A phenylalanine in a loop near the N-terminus was the most distinctive residue of the site studied on anaerobic ribonucleoside-triphosphate reductase activating protein from Saganbacteria, represented here by what may be a single domain. The binder was a helical miniprotein of 83 residues. All structures and binding effects described here were predicted by computation, and none was measured in a laboratory.

Target sequence: MTNLEIRGLIETSFLDWDGKIVATIYVPRCNFRCPFCHNSGLIENPDHHEIIPLEKIEDLLLKHKDFMDGICLTGGEPTLHNKKGLLEFIKRIKNLGFLVKFDSNGTSPETLQDLIKQKLIDYIAMDIKGPLDQRYDKLSGVKTNLHKIKQSIEIIMTSGLAYEFRTTVVASLLDTGDIEDIARHIAGAEKFVLQQFVPEHTWAESLRSVKAYERSKLEEMAQVAKPYVTKTLIRGA

Starting binder: MERIEELLEELNEEELEVERLIARRLEKYLKVNDDPDDIRDAFDFIYDSLKEQENSSPDDENVDWSLIIAVFRELAKEYEESL

The predicted pose of the binder on its target:
Amino acid sequence: MTNLEIRGLIETSFLDWDGKIVATIYVPRCNFRCPFCHNSGLIENPDHHEIIPLEKIEDLLLKHKDFMDGICLTGGEPTLHNKKGLLEFIKRIKNLGFLVKFDSNGTSPETLQDLIKQKLIDYIAMDIKGPLDQRYDKLSGVKTNLHKIKQSIEIIMTSGLAYEFRTTVVASLLDTGDIEDIARHIAGAEKFVLQQFVPEHTWAESLRSVKAYERSKLEEMAQVAKPYVTKTLIRGA
Amino acid sequence: MERIEELLEELNEEELEVERLIARRLEKYLKVNDDPDDIRDAFDFIYDSLKEQENSSPDDENVDWSLIIAVFRELAKEYEESL
């Protein structure tokens, strides 16, 4: 039985989970190749990042238990580690009395269902890269199994957990019509987040010169999403 | 305790959610901890955490880390003066 491989750590974050103070934990490798990804080093060259011992995270949380609420688990794609220590690590955190926010691209509805069924996670943030049709692959950078994405959406929406769906609004790849199409596909969702695109250090060099949308444009997009979802937020802008 | 919360309300701006989170956690901590060394360590932890966050999130226009850190340092000074 291997321990979960962890290659990045932000010891304290005030922004990765609203109203909570968390350690943000990055796992290596992803099954997507999003051109706008800022974690490309964790995917291309994971061995260039030092391994973070699991005990360091547990010690950090316990030392500061009066202030720390838990962890945000992200990185590459955490569900890739399902049988490589993922669940065991989350159980260790939960057994210490801490909360878990789980980030995923939604390619493993099976892993999400297992985590939900075992009550191992407290909040789910699922990326929806683009409209749920052939346009998706342009954002994910791979041929994407949309059936799995749709299954994950349904599992999350019926889970009883707090959650959000979020889309990075890449100015050269997504427009207002695309955002409305996404919102329609998640109609009835509690929370949809429009994440501002950050061109610095994107995996695709061509995106580094793309000017991000102004806040007012993101507000227009949030407005067209409103009829479909309970709450729409803009993050990073 | 109530002084920290009161000070934040006097500086109340629409984008002070991180400050409110910190203030509520400090208030809870200070109700049950009175050792000066432990309190100093708690303030140091929060300060170091805010500096780390500022360094990793410099471009977030919704969050003015310099203001947050300045408010926190004023809160810490006010608490020390109340001892």

At the start, the binder's second and third helices surrounded that residue, target Phe14, with Val18, Ile22, Ser49, Leu50 and Gln53, joined by Trp65 of the fourth helix. The target's Phe67, in another loop, lay against binder Arg25, Tyr29, Ala42, Phe45 and Ile46. Each step was made on, and compared with, the best design so far, called the template.

## Step 1: L21S

With L21S, the modelled interaction got weaker. Leu21, in the binder's second helix, had rested on target Gly19, Lys20 and Ile21, whereas serine only grazed Asp18 and Gly19. Binder Arg25 gained contact with target Ile21, but packing loosened around both target phenylalanines. The leucine's nonpolar bulk probably helped seat the helix, and it was retained.

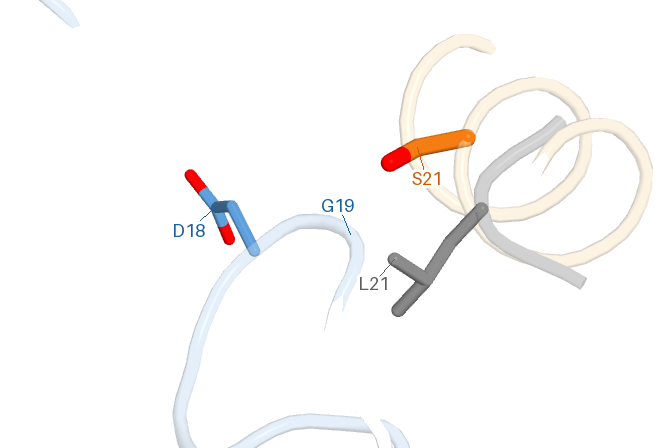
L21S is shown with the old binder laid onto the new pose, the old side chain in gray, the new one in orange and target Asp18 and Gly19 in blue. Dashes in these pictures mark polar contacts in a single prediction; only those that persist from model to model count as bonds in the text.

## Step 2: V18F+R25Y

V18F+R25Y was predicted to be damaging. In the second helix, the new Phe18 kept valine's contact with target Phe14 and also reached Leu15. Binder Arg25 had formed a salt bridge with target Asp69 and a hydrogen bond to the Phe67 backbone. Tyrosine packed on Ile21 and Phe67 and hydrogen-bonded to Asp69, but supplied neither the charge nor the backbone bond. That loss was a plausible cause, although the changes were not tested separately. Neither was kept.

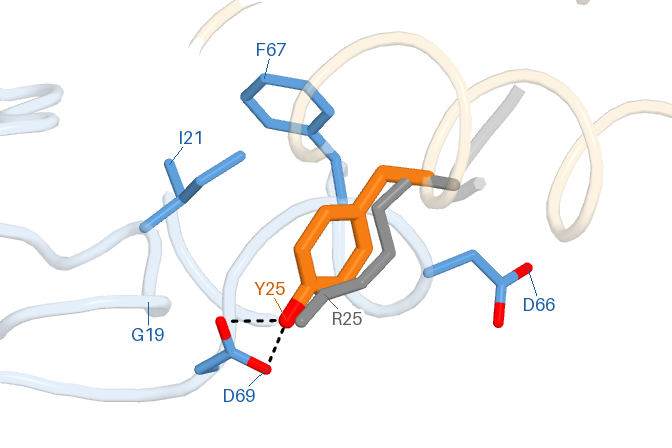
R25Y is shown with target Gly19, Ile21, Asp66, Phe67 and Asp69.

## Step 3: Q53N

Q53N made the modelled interaction stronger. Gln53, in the third helix, had packed on target Phe14 and hydrogen-bonded to its backbone. Asparagine did both and also bonded to the backbone of target Thr12, suggesting that the shorter amide matched this loop better. Binder Glu52 also no longer lay close to the like-charged target Glu11, while binder Trp65 lost contact with Phe14. This variant became the template.

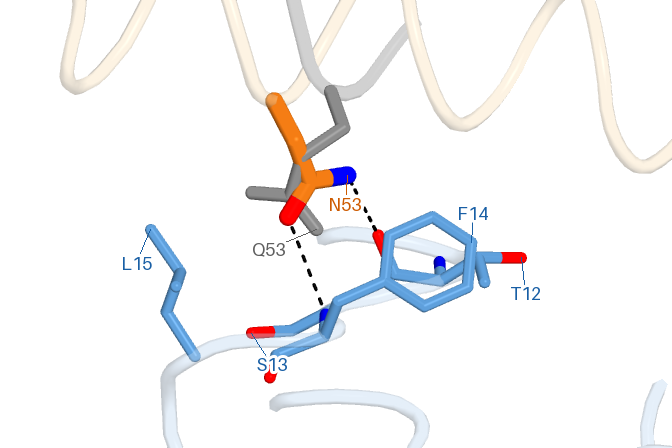
Q53N is shown with target Thr12, Ser13, Phe14 and Leu15.

## Step 4: Y29H+L50F+N62A

Y29H+L50F+N62A was predicted to be severely damaging, and no reliable complex emerged. In the template, binder Tyr29 had covered target Asp66 and Phe67, Leu50 had touched Phe14, and the loop residue Asn62 had hydrogen-bonded to the Ile234 backbone. A smaller ring, crowding at Phe14 or the missing amide could each have contributed. The template was unchanged.

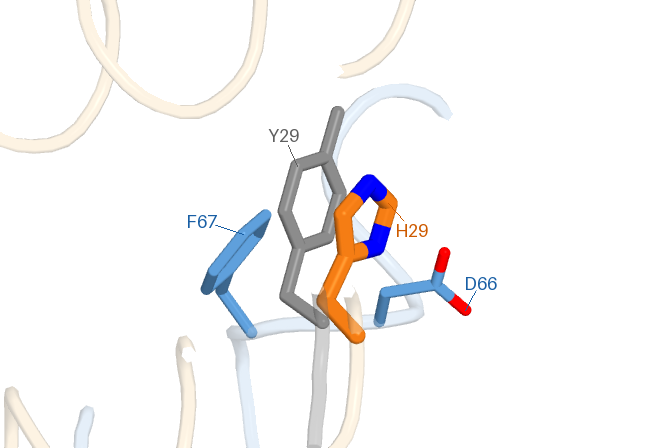
Y29H is shown with target Asp66 and Phe67.

## Step 5: E17V+L26Y+F45Y

After E17V+L26Y+F45Y, the modelled interaction was much weaker, with no dependable pose. Binder Glu17 had hydrogen-bonded to the target Gly19 backbone, despite lying near the like-charged Asp18. Binder Leu26 and Phe45 had both packed on target Phe67, with Phe45 also meeting Thr12, His64 and Met68. Valine could not make glutamate's bond, and the tyrosines may have crowded Phe67, but no single cause could be assigned. The set was discarded.

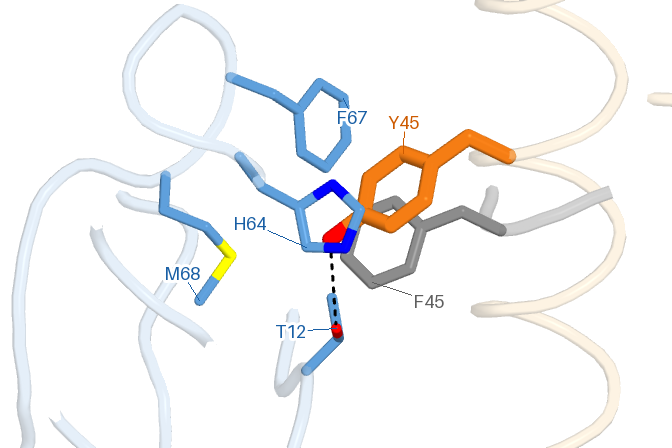
F45Y is shown with target Thr12, His64, Phe67 and Met68.

## Step 6: S49N

S49N alone was predicted to be highly damaging and left the binder without a credible placement. Ser49, in the third helix, had fitted against target Thr12 and Phe14 and hydrogen-bonded to Thr12. Since asparagine can also form hydrogen bonds, its greater size was the likelier problem. The change was dropped.

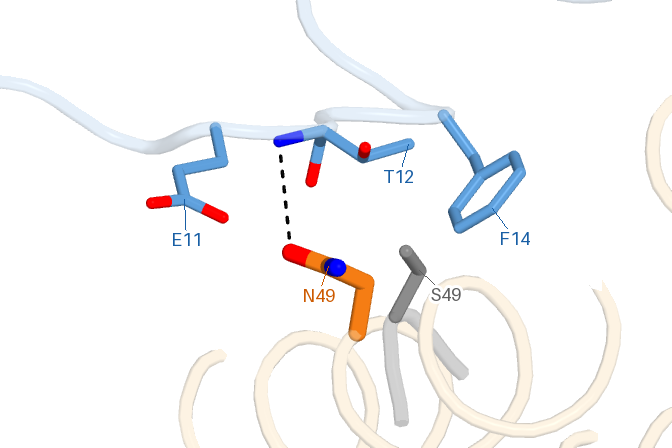
S49N is shown with target Glu11, Thr12 and Phe14.

## Step 7: V18A+L50E+E61M

V18A+L50E+E61M greatly weakened the modelled interaction, and the pose became uncertain. Binder Val18 and Leu50 had both packed on target Phe14, so shrinking one and charging the other probably degraded the ring's nonpolar surroundings. Binder Glu61 had touched target Arg215 and Ala237, with a main-chain hydrogen bond to the latter, and its replacement may also have mattered. None of these changes was retained.

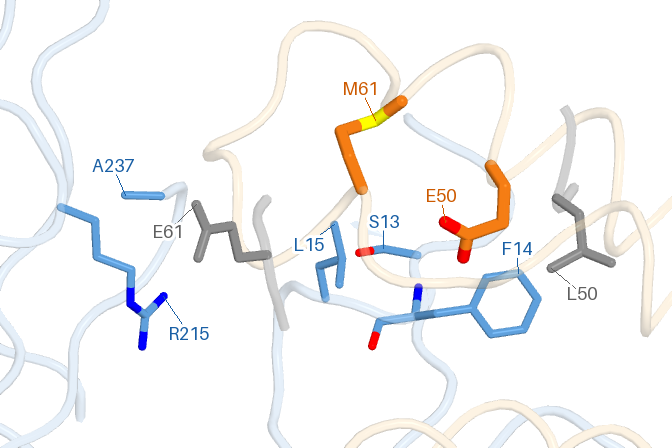
E61M and L50E are shown on the earlier design's pose with target Ser13, Phe14, Leu15, Arg215 and Ala237.

## Step 8: S49A+S57Y

S49A+S57Y was predicted to be advantageous. Alanine at binder position 49 gave up the hydrogen bond to target Thr12 but still packed on Thr12 and Phe14. In the following binder loop, Ser57 had only brushed target Leu15, whereas tyrosine lay across Ile10, Leu15 and Asp16 and hydrogen-bonded to Ser13 and Asp16. Binder Arg25 and Glu52 also gained bonds to the backbone of target Gly19 and Glu11, respectively.

The tyrosine's combination of a broad ring and a polar tip offered an attractive explanation, though its share was not isolated. Both changes entered the template.

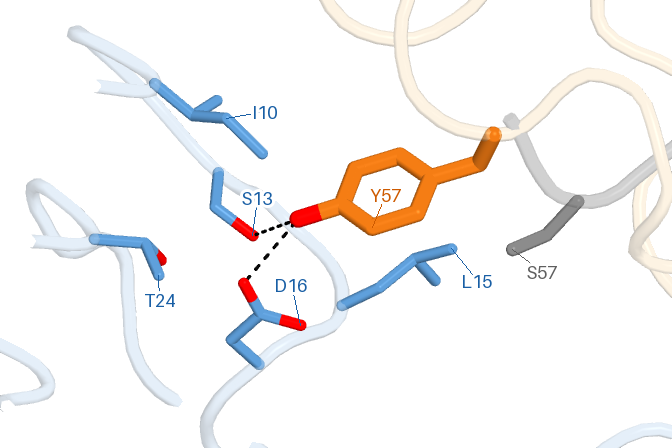
S57Y is shown with target Ile10, Ser13, Leu15, Asp16 and Thr24.

## Step 9: F45Y+N62D

F45Y+N62D was predicted to be tolerated, with no clear gain. Binder Tyr45 preserved the packing on target Thr12, His64 and Phe67 and added a hydrogen bond to Thr12. Binder Asp62 kept asparagine's bond to the Ala237 backbone, added one to Gly236 and shifted its packing there. The extra bonds may merely have replaced bonds to water. The template stayed as it was, but the result suggested that F45Y alone did not explain step 5.

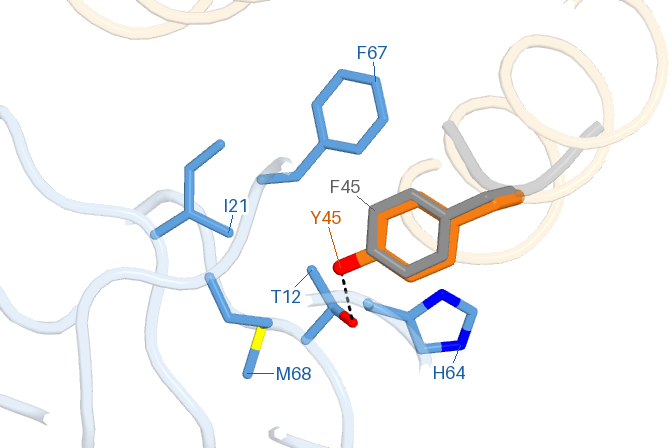
F45Y is shown with target Thr12, Ile21, His64, Phe67 and Met68.

## Step 10: I22W+L26V+F45E

With I22W+L26V+F45E, the modelled interaction became far weaker and no trustworthy pose remained. Binder Ile22 had packed on target Phe14, while Leu26 had only skimmed Phe67. Tryptophan may have been too large beside Phe14, and glutamate put a charge where the binder's Phe45 ring had met target Thr12, His64 and Phe67. These effects could not be separated, and the variant was set aside.

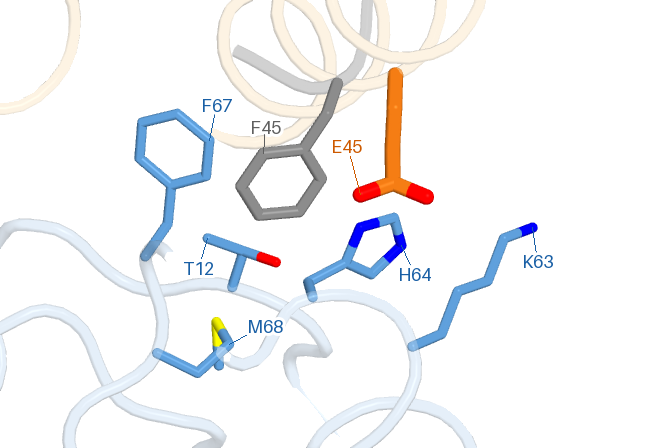
F45E is shown on the earlier design's pose with target Thr12, Lys63, His64, Phe67 and Met68.

## Step 11: I22M+N53M+Y57L

I22M+N53M+Y57L was predicted to be very damaging. Binder Met22 lost isoleucine's contact with target Phe14 and found no stable replacement. Met53 packed on target Ser13 and Leu15 but lacked asparagine's bonds to the Thr12 and Phe14 backbone. Leu57 scarcely reached target Leu15, giving up tyrosine's wider packing and hydrogen bonds. Nonpolar side chains apparently could not stand in for polar partners along this loop, although the loss at position 22 may have contributed. The template was retained.

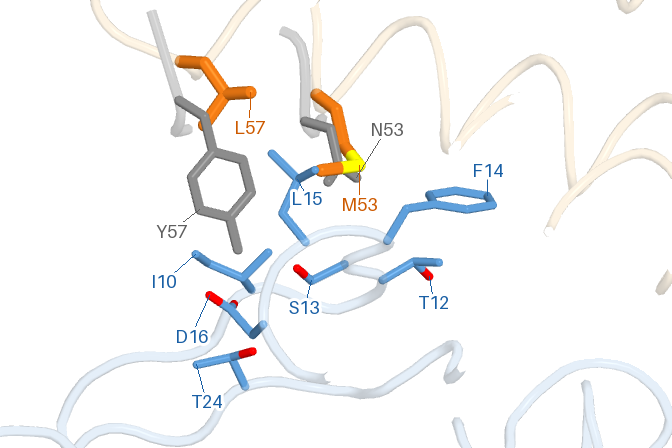
N53M and Y57L are shown with target Ile10, Thr12, Ser13, Phe14, Leu15, Asp16 and Thr24.

## Step 12: I22D+F45S+E61Q

I22D+F45S+E61Q left the modelled interaction much weaker, without a convincing complex. Aspartate replaced binder Ile22's nonpolar contact with target Phe14, and serine removed the Phe45 ring that had packed on target Thr12, His64 and Phe67. Binder Glu61 had made only marginal contact with target Gly236, so disruption around the phenylalanines seemed the likelier cause. Nothing was carried forward.

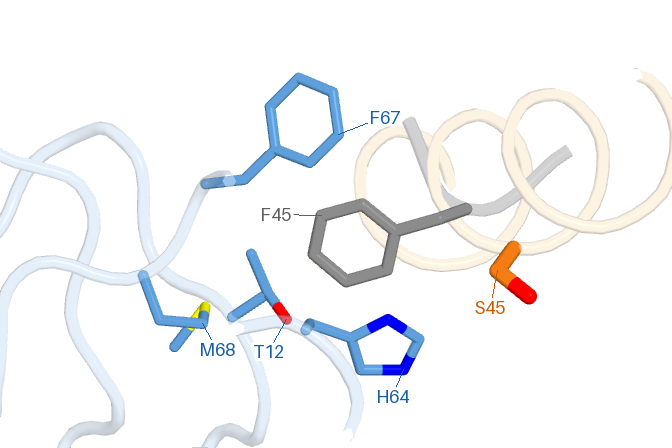
F45S is shown on the earlier design's pose with target Thr12, His64, Phe67 and Met68.

## Step 13: E52Y+Y57F+N62H

For E52Y+Y57F+N62H, the modelled interaction got weaker. Binder Tyr52 kept glutamate's packing on target Ile10 and Glu11 and its bond to the Glu11 backbone, but lost the bond to Thr12. Phe57 still covered target Ile10 and Leu15 but had no hydroxyl for Ser13 and Asp16. His62 preserved the bond to the target Ala237 backbone. As in step 11, the decline was consistent with a need for hydrogen bonds along the Phe14 loop, and the changes were rejected.

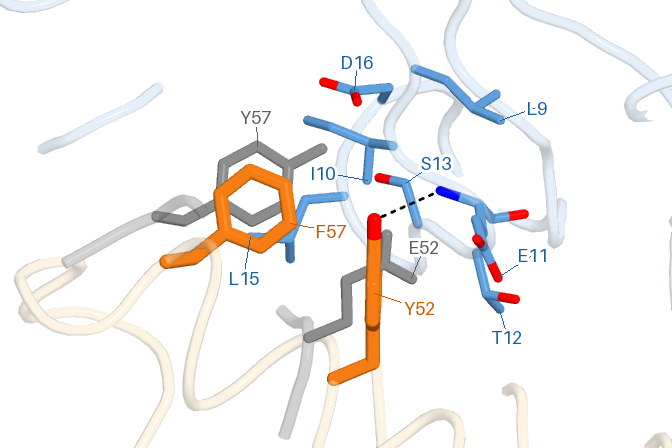
Y57F and E52Y are shown with target Leu9, Ile10, Glu11, Thr12, Ser13, Leu15 and Asp16.

## Step 14: Y29F+F45Y

Y29F+F45Y left the modelled interaction essentially unchanged. Binder Phe29 packed on target Asp66 and Phe67 just as tyrosine had, and Tyr45 again added a hydrogen bond to target Thr12. Unless opposing effects cancelled, the ring mattered more than the hydroxyl at both positions. The template kept Tyr29 and Phe45.

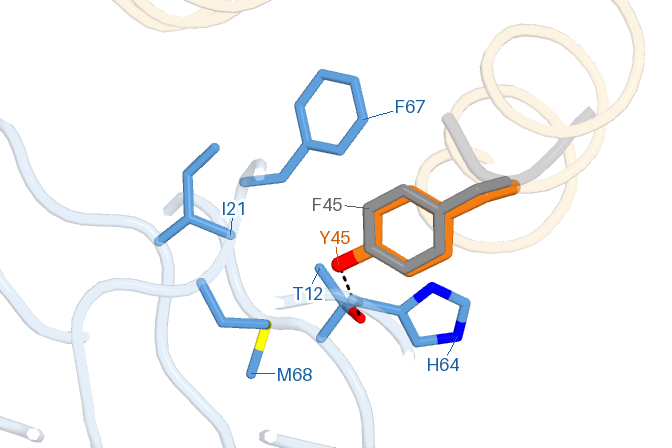
F45Y is shown with target Thr12, Ile21, His64, Phe67 and Met68.

## Step 15: A49Q

A49Q was predicted to be severely damaging. Glutamine retained alanine's contacts with target Thr12 and Phe14 and even hydrogen-bonded to Thr12. However, binder Phe45 lost its packing on target Thr12, Glu52 lost its packing on Ile10, and Arg25 lost its bond to Gly19. Together with S49N, this suggested that a larger side chain here wedged the surfaces apart. Ala49 was kept.

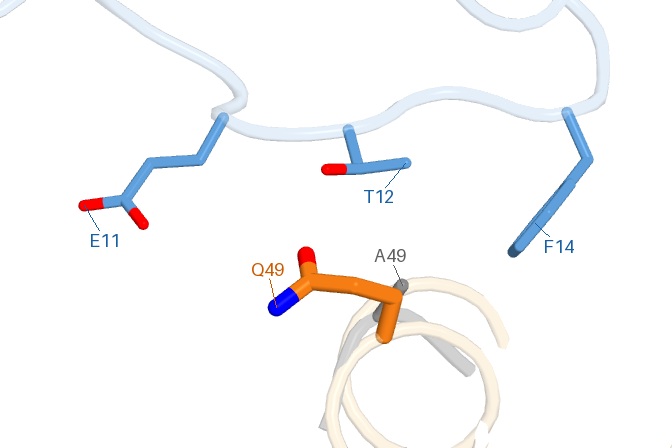
A49Q is shown with target Glu11, Thr12 and Phe14.

## Step 16: D60K+E61S+W65F

D60K+E61S+W65F strengthened the modelled interaction. In the binder loop, Asp60 had only lightly touched target Leu15 and Gly236, whereas lysine packed on His38. Position 61 stayed peripheral, and Phe65 kept tryptophan's contact with target Leu15. Binder Glu14 gained a hydrogen bond to the target Gly236 backbone, and binder Asp59 no longer lay near the like-charged target Glu200. Reduced repulsion and new contacts may both have helped, but no change could be credited individually. All three were adopted.

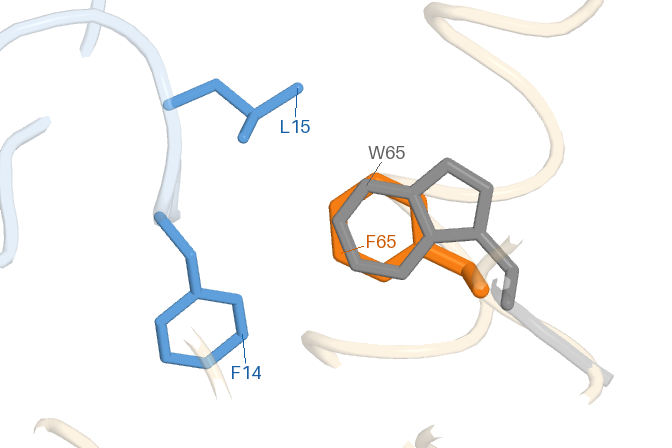
W65F is shown with target Phe14 and Leu15.

## What the predictions favored

The best design overall carried S49A+Q53N+S57Y+D60K+E61S+W65F. Its interface was confidently modelled, and its predicted interaction was far stronger than that of the starting binder.

Final binder: MERIEELLEELNEEELEVERLIARRLEKYLKVNDDPDDIRDAFDFIYDALKENENSYPDKSNVDFSLIIAVFRELAKEYEESL

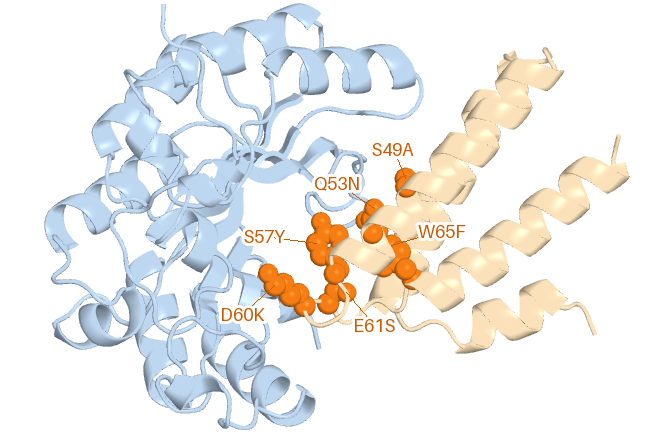
The whole final complex is shown with the target in pale blue, the binder in pale orange and the side chains that differ from the start as orange spheres.

The predictions favored nonpolar packing around the target's phenylalanines: binder Val18, Ile22 and Leu50 at Phe14, and Ala42, Ile46 and aromatic rings at positions 29 and 45 at Phe67. Either phenylalanine or tyrosine appeared to serve at those aromatic positions. Binder Leu21 covered target Gly19 through Ile21, while Arg25 paired with Asp69 and the nearby backbone.

Along the target loop from Ile10 to Asp16, the predictions favored a small residue at binder position 49, a short amide at 53 and hydrogen-bonding side chains such as Glu52 and Tyr57. A less acidic binder loop was also favored, though only as part of a combined change.

Single changes argued against enlarging position 49 or replacing Leu21 with a small polar residue. Combined changes argued, less directly, against placing charges at positions 22, 45 or 50, losing Arg25, and removing the polar groups at 53 and 57.